# Shaping a minibinder against RsfS

The starting design is a 66-residue minibinder that lays its second and third helices against the ribosomal silencing factor RsfS from Calorimonas adulescens.

Target sequence: MVDNPLEIAQCIADVMEDKKAEDIVILEIKDLTVIADYFVICTGKNATHVSSICDSIQEKMEENGIKVGHIEGLRSNNWILMDYGSVVAHIFSPADRGFYNLDRIWADAKRLSYK

Starting design: MSEAEEMEAEFEELVKQAPPEQREILSGLLKLFRRKAKRIKEKGKVAQLLRYLKILLEIGKPAARQ

The two are predicted to dock like this:
Amino acid sequence: MVDNPLEIAQCIADVMEDKKAEDIVILEIKDLTVIADYFVICTGKNATHVSSICDSIQEKMEENGIKVGHIEGLRSNNWILMDYGSVVAHIFSPADRGFYNLDRIWADAKRLSYK
Amino acid sequence: MSEAEEMEAEFEELVKQAPPEQREILSGLLKLFRRKAKRIKEKGKVAQLLRYLKILLEIGKPAARQ
Repeated sequence: MVDNPLEIAQCIADVMEDKKAEDIVILEIKDLTVIADYFVICTGKNATHVSSICDSIQEKMEENGIKVGHIEGLRSNNWILMDYGSVVAHIFSPADRGFYNLDRIWADAKRLSYK
Repeated sequence: MSEAEEMEAEFEELVKQAPPEQREILSGLLKLFRRKAKRIKEKGKVAQLLRYLKILLEIGKPAARQ
């Protein structure tokens, strides 16, 4: 039930919204790259907020029986990458969100509404 | 050396040239690629692999030149 990639992406985005993350986007990339089916992207206000969002995603996903495979970026908390296999979450600081501009790089990706 | 291997090596060099703060996450992107690429090569999806490598280079080049 909660194990298809889209539902996983939506669950992660719901946590991001609950934690007051900004600029939350779900990108459908399964036909564009081999890395994942979806990216879920948000911006935290600062490194502490970025870390808090990451912790909350892990807690919620484990309640659903889903353990993260790998996490990158925990030393600086300026950009955290959470690899859930078919879904990859990206949590950015404001400066890194603008600089790397994954939204522009993936402009061809379908953006999904979440609620 | 295949085209994919050449592009991966180019990205790895860009990671090494990047400022220390950016190097952590760029190295993380390389690790993500390597974890996924092995399985995808086994399924013969070379075009998608090359497409992602081009994106990695697009991310890495501006970072390395800061």

Helix 2 crosses target strands bearing His70, Trp79, Leu81 and Asp83. Helix 3 runs from the target's Leu32–Ile35 loop to its helical residues Tyr100, Ile105 and Trp106. All structures and binding outcomes here come from computation, not experiment. Each variant is compared with its parent, the best design so far.

## 1. I25V, G28H and R35E

Binder Ile25 packs on target Trp79, Gly28 grazes target Glu72, and Arg35 meets target His70 and Asp83. Together these mutations are predicted to impair binding, and the parent stays. No reliable pose emerges, so any explanation is tentative, but Glu35 may repel the aspartate that arginine paired with.

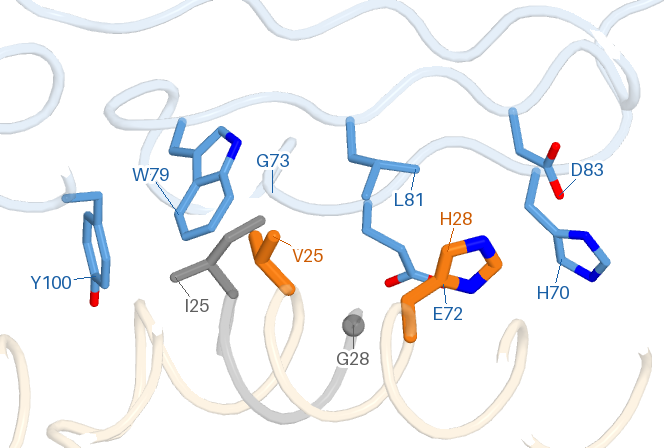
I25V and G28H near target Glu72, Gly73 and Trp79, with old side chains gray, new ones orange and target residues blue. Each close-up shows one of several predicted models, with close polar atoms joined by dashes; a bond that most other predictions lack is treated as absent in the text.

## 2. Q22R

Binder Gln22 only brushes target Phe99 and Tyr100. Arginine is predicted to be tolerated but is not kept. It packs against and hydrogen-bonds to Tyr100, apparently to little benefit.

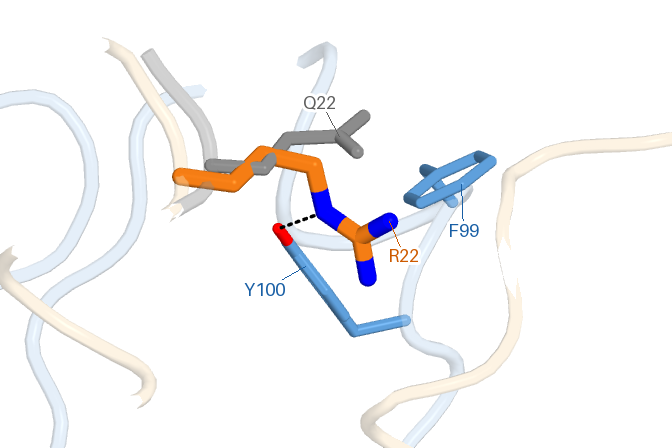
Q22R with target Phe99 and Tyr100.

## 3. L49Y

Binder Leu49 makes glancing contact with target Val34. Predicted binding is unchanged, so leucine remains. The tyrosine finds no stable partner, suggesting that its extra bulk goes unused.

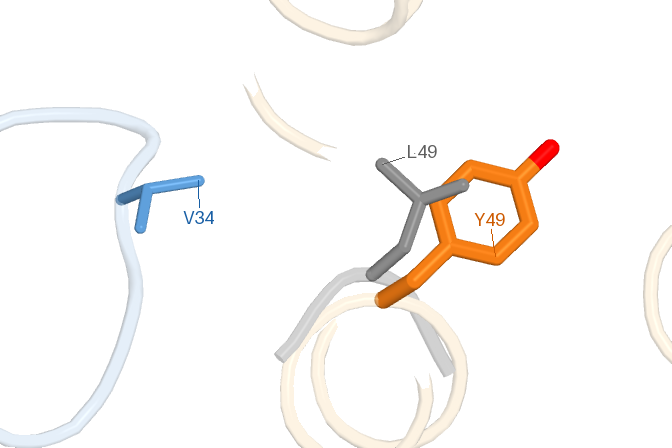
L49Y with target Val34.

## 4. Q22R, Q48R and P62K

Binder Gln22 and Pro62 lie at the fringe of target Phe99, while Gln48 packs on target Val34. This variant is predicted to bind much more tightly and becomes the parent. Arg48 keeps the Val34 contact, Arg22 and Lys62 both pack on Phe99, and Lys62 hydrogen-bonds to its backbone. Long side chains may cover this aromatic ring better. Q22R alone made no difference, but the individual shares here are unresolved.

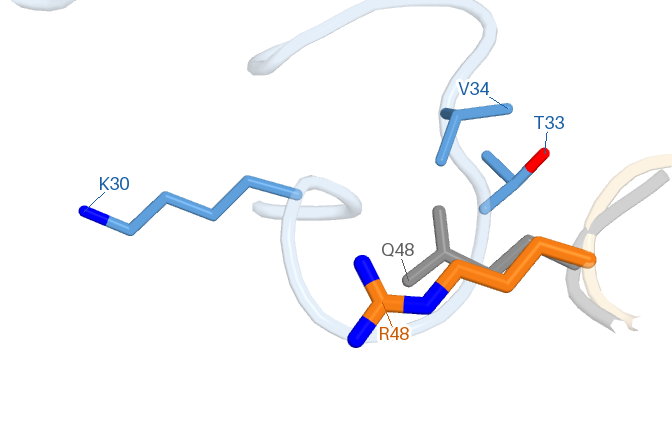
Q48R with target Lys30, Thr33 and Val34.

## 5. E24N

Binder Glu24 hydrogen-bonds to the target backbone from Gly73 to Arg75, close to the like charge of target Glu72. Asparagine is predicted to be tolerated, and the parent stands. Only the Gly73 bond survives, so reduced repulsion may offset the lost bonds.

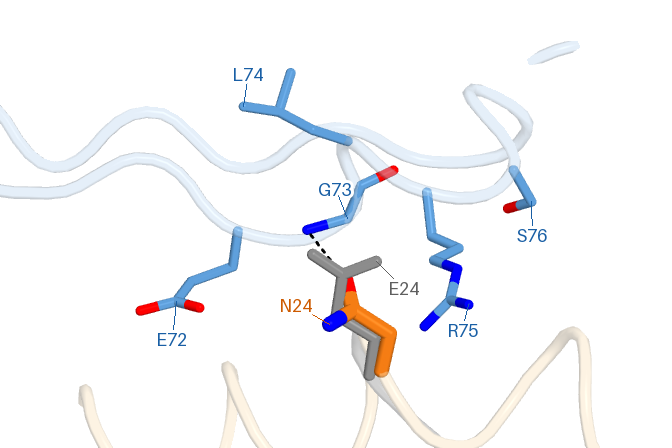
E24N with target Glu72 through Ser76.

## 6. I25S, F33N and L49R

Binder Ile25 rests on target Glu72, Gly73 and Trp79, Phe33 packs on target Ile35, and Leu49 skims target Val34. The combination is predicted to be severely damaging and is dropped. Ser25 still touches Trp79 and bonds to its backbone, but Asn33 hardly reaches Ile35 and Arg49 has no lasting contact. Losing three hydrophobic side chains probably costs packing, perhaps within the binder too.

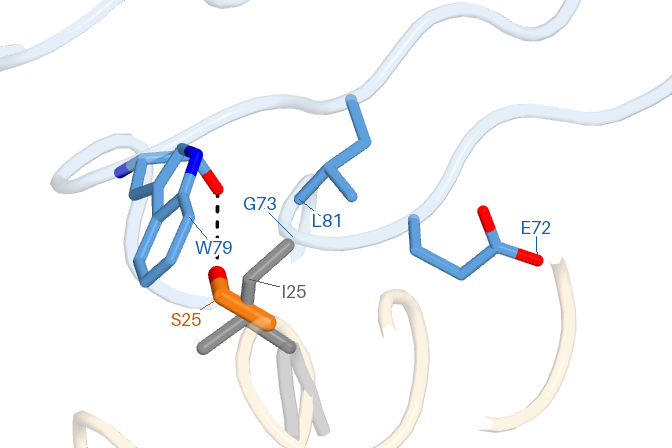
I25S with target Glu72, Gly73, Trp79 and Leu81.

## 7. I40Y

Binder Ile40 packs against target Val34. The mutation leaves predicted binding about level and is not adopted. Tyrosine covers the same valine, which seems to offer a larger ring nothing more.

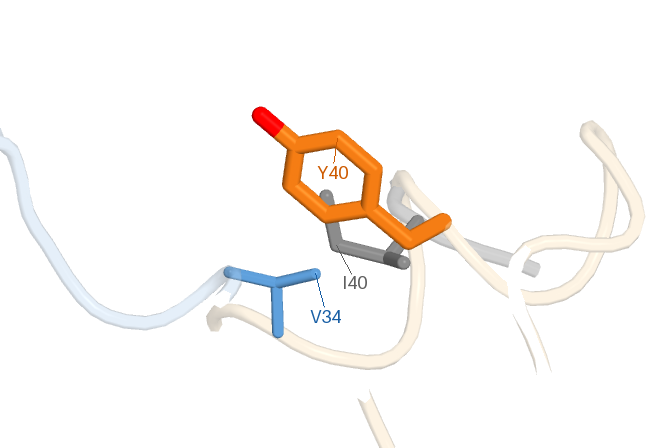
I40Y with target Val34.

## 8. R48N and R51S

Binder Arg48 lies on target Val34, and Arg51 hydrogen-bonds to the backbone of target Leu32. The pair is predicted to be tolerated, leaving the parent in place. Both shorter residues almost lose touch with the target, implying that these contacts contribute little in this parent.

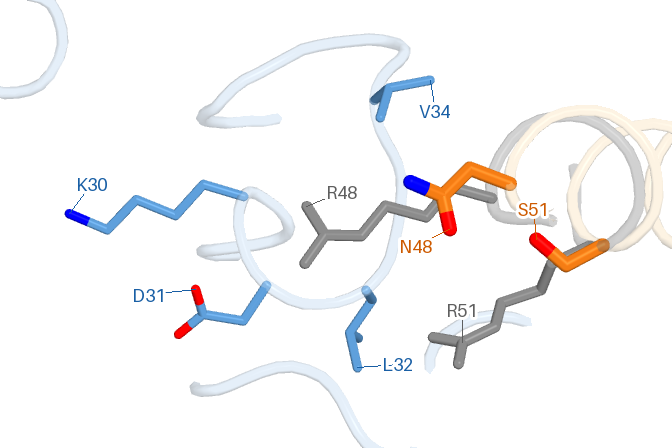
R48N and R51S with target Lys30, Asp31, Leu32 and Val34.

## 9. I55A

Binder Ile55 packs on target Ile105 and Trp106. Alanine is predicted to improve binding and is carried forward. It touches only Trp106, while binder Arg48 gains hydrogen bonds to target Lys30 and Thr33. A smaller side chain may let helix 3 settle more favorably, so a change at one position can reshape contacts two turns away.

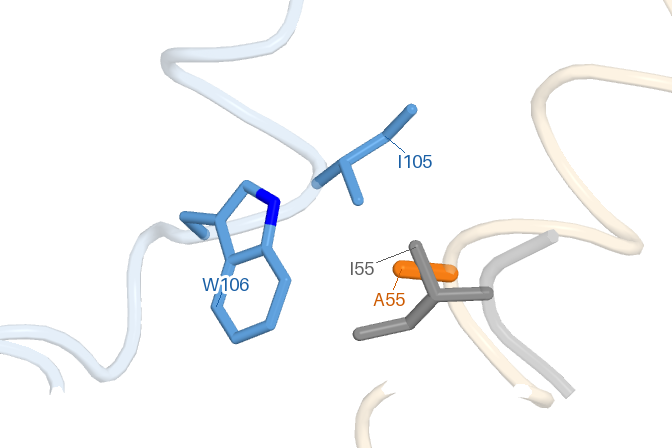
I55A with target Ile105 and Trp106.

## 10. K36I

Binder Lys36 packs on target Ile35 and hydrogen-bonds to the backbone there and at target Gly85. This variant is predicted to bind far more weakly, so lysine stays. Isoleucine packs on target Val34 and Ile35 but has no amino group to donate those bonds, and binder Arg35 loses target His70. Hydrophobic contact seems a poor substitute for this polar anchor.

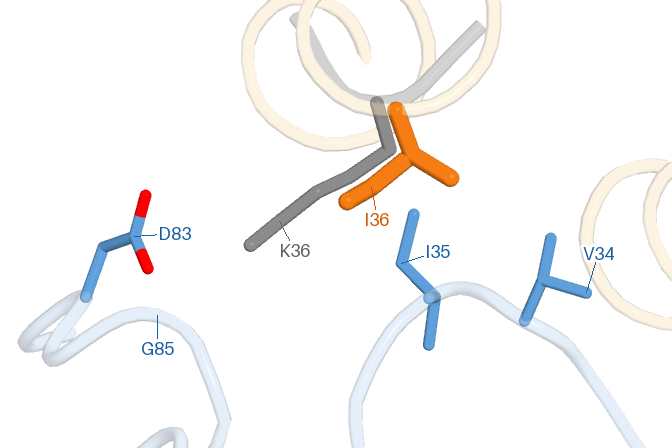
K36I with target Val34, Ile35, Asp83 and Gly85.

## 11. L29F

Binder Leu29 sits on target Trp79 and Leu81. Phenylalanine is predicted to impair binding and is discarded. The ring keeps both contacts and reaches target His90, but binder Phe33 loses target Ile35. Its bulk may nudge helix 2 out of position.

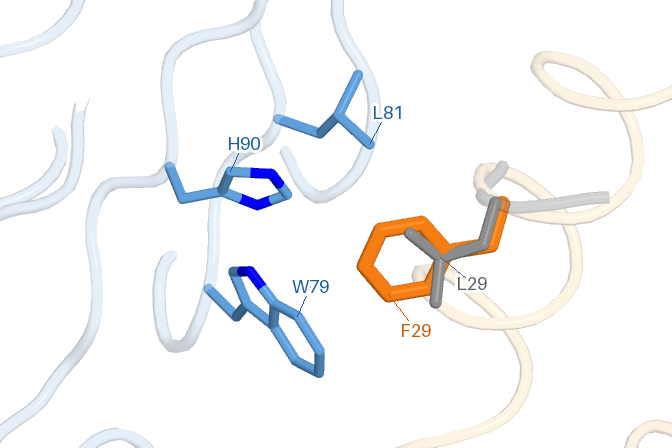
L29F with target Trp79, Leu81 and His90.

## 12. K45L and Y52L

Binder Lys45 packs on target Val34, and Tyr52 spans target Ile35 and Trp106. A large loss of binding is predicted, and neither mutation is retained. Leu45 scarcely meets Val34. Leu52 keeps both partners but may fill the space less well than a ring, and binder Arg48 loses hydrogen bonds. Either mutation could be responsible.

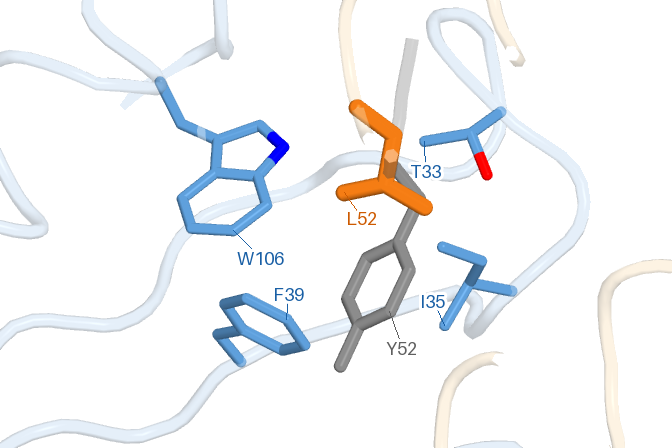
Y52L with target Thr33, Ile35, Phe39 and Trp106.

## 13. K31R and R48T

Binder Lys31 just reaches target Glu72, while Arg48 bonds to target Lys30 and Thr33 and packs along the same loop. The pair is predicted to be advantageous, giving a new parent. Arg31 forms a salt bridge with Glu72, whereas Thr48 retains only target Val34. The added charge pair is a plausible cause, though neither mutation is tested alone.

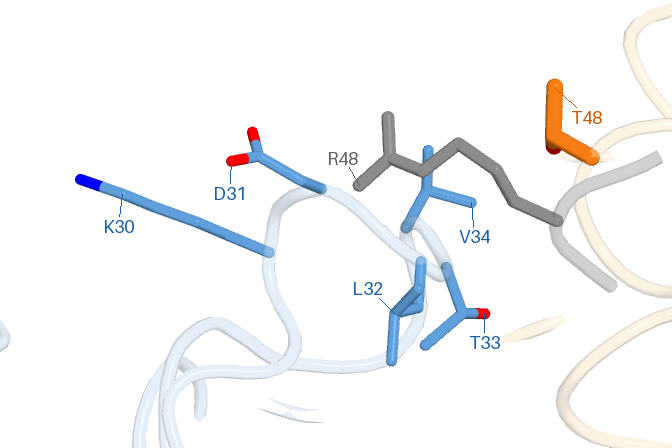
R48T with target Lys30 through Val34.

## 14. L32F and T48R

Binder Leu32 packs on target Leu81 and Asp83, and Thr48 on target Val34. The variant is predicted to bind more tightly, and both mutations are kept. Phe32 extends its contacts to target Ile35 and Val88, while the restored Arg48 touches only Val34. Fuller coverage of the hydrophobic patch is the likelier explanation, although the two effects are not separated.

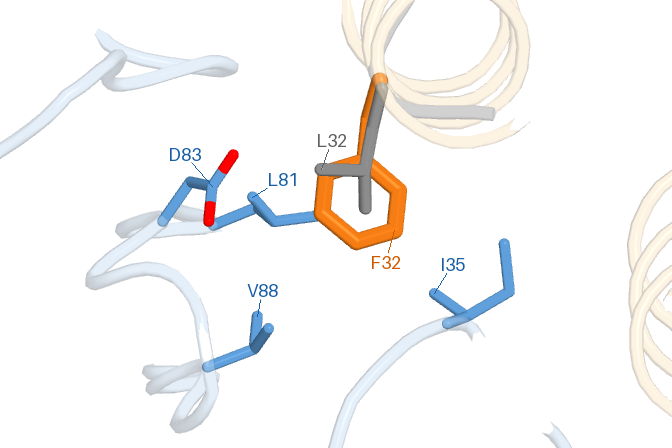
L32F with target Ile35, Leu81, Asp83 and Val88.

## 15. E24D and L29A

Binder Glu24 hydrogen-bonds along target Leu74 to Ser76, and Leu29 packs on target Trp79. These mutations are predicted to be tolerated but are not carried forward. Asp24 trades the bonds for a salt bridge with target Arg75, and Ala29 makes no consistent contact. New links from binder Arg22 to target Asp96 and Tyr100 may compensate.

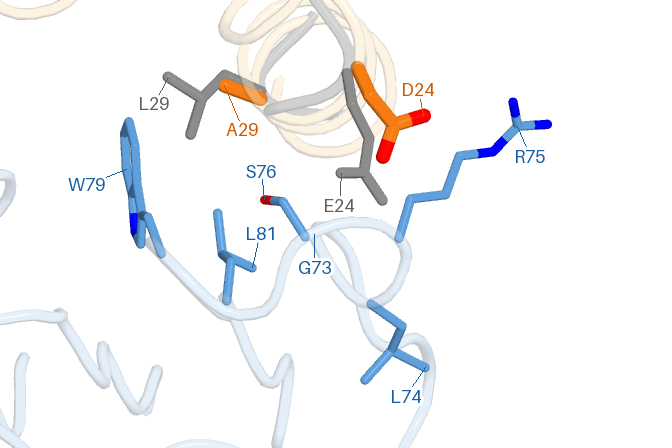
E24D and L29A with target Gly73 through Ser76, Trp79 and Leu81.

## 16. R35L and I40L

Binder Arg35 hydrogen-bonds to target His70 and forms a salt bridge with target Glu72, while Ile40 packs on target Val34. Weaker binding is predicted, so the parent holds. The leucines preserve packing on His70 and Val34, but both polar links disappear. Since position 40 earlier accepted tyrosine, suspicion falls mainly on R35L.

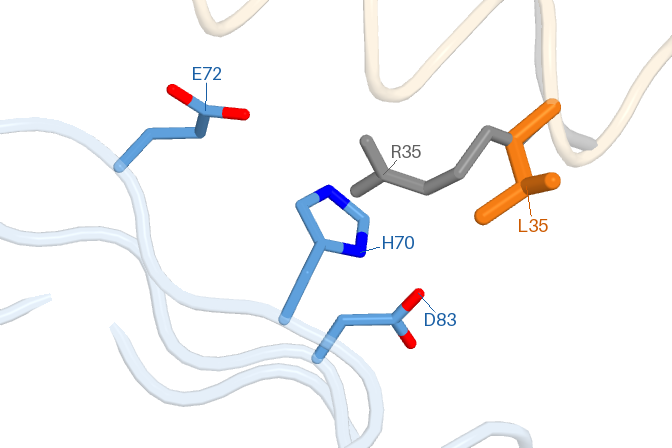
R35L with target His70, Glu72 and Asp83.

## 17. F32L, R35Y and E58F

Binder Phe32 covers target Ile35, Leu81, Asp83 and Val88. Binder Arg35 engages target His70 and Glu72, and Glu58 rests on target Ile105. The trio is predicted to impair binding greatly and is set aside. Leu32 gives up Ile35 and Val88, Tyr35 merely packs on His70, and Phe58 gains no new partner. Reduced packing and lost polar bonds probably add together.

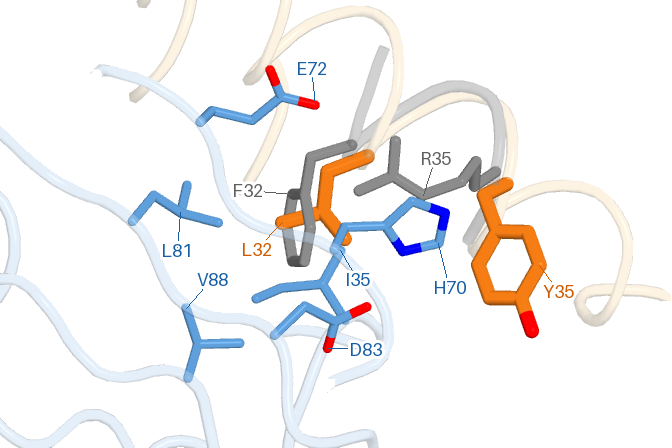
F32L and R35Y with target Ile35, His70, Glu72, Leu81, Asp83 and Val88.

## What this target favors

Variant 14 is the best overall, with a confidently modelled interface and far stronger predicted binding than the start. It carries Q22R, K31R, L32F, Q48R, I55A and P62K.

Final design: MSEAEEMEAEFEELVKQAPPERREILSGLLRFFRRKAKRIKEKGKVARLLRYLKALLEIGKKAARQ

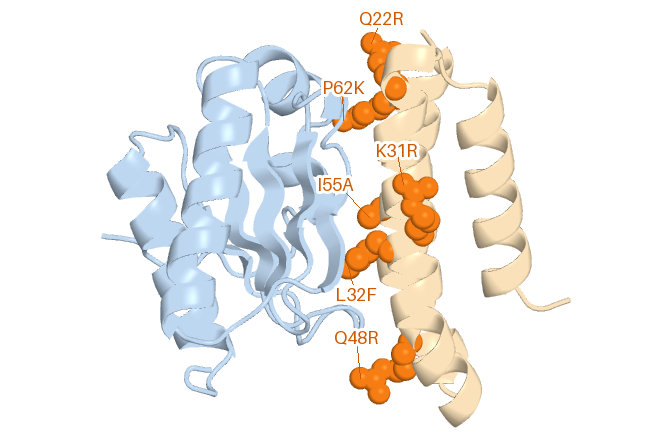
The final complex, with the target pale blue, the binder pale orange and side chains that differ from the start as orange spheres.

On binder helix 2, the predictions favor a hydrophobic center flanked by positive charges. Ile25 covers target Trp79, and Phe32 covers the patch around target Leu81 and Val88. Arg31 and Arg35 pair with target Glu72, while Lys36 reaches target Asp83 and the Gly85 backbone.

On helix 3, they favor aromatic Tyr52 and small Ala55 against target Trp106. Binder Ile59 supplies hydrophobic contact with target Tyr100, Leu102 and Ile105, and long side chains at binder positions 22 and 62 cover target Phe99. Binder positions 24, 40 and 48 appear more permissive.

The predictions argue most directly against replacing binder Lys36 with a hydrophobic residue, or placing phenylalanine at 29 or isoleucine at 55. Every variant that replaces binder Ile25, Arg35 or Tyr52 is also predicted to bind more weakly, though always alongside other mutations, so these residues are best preserved.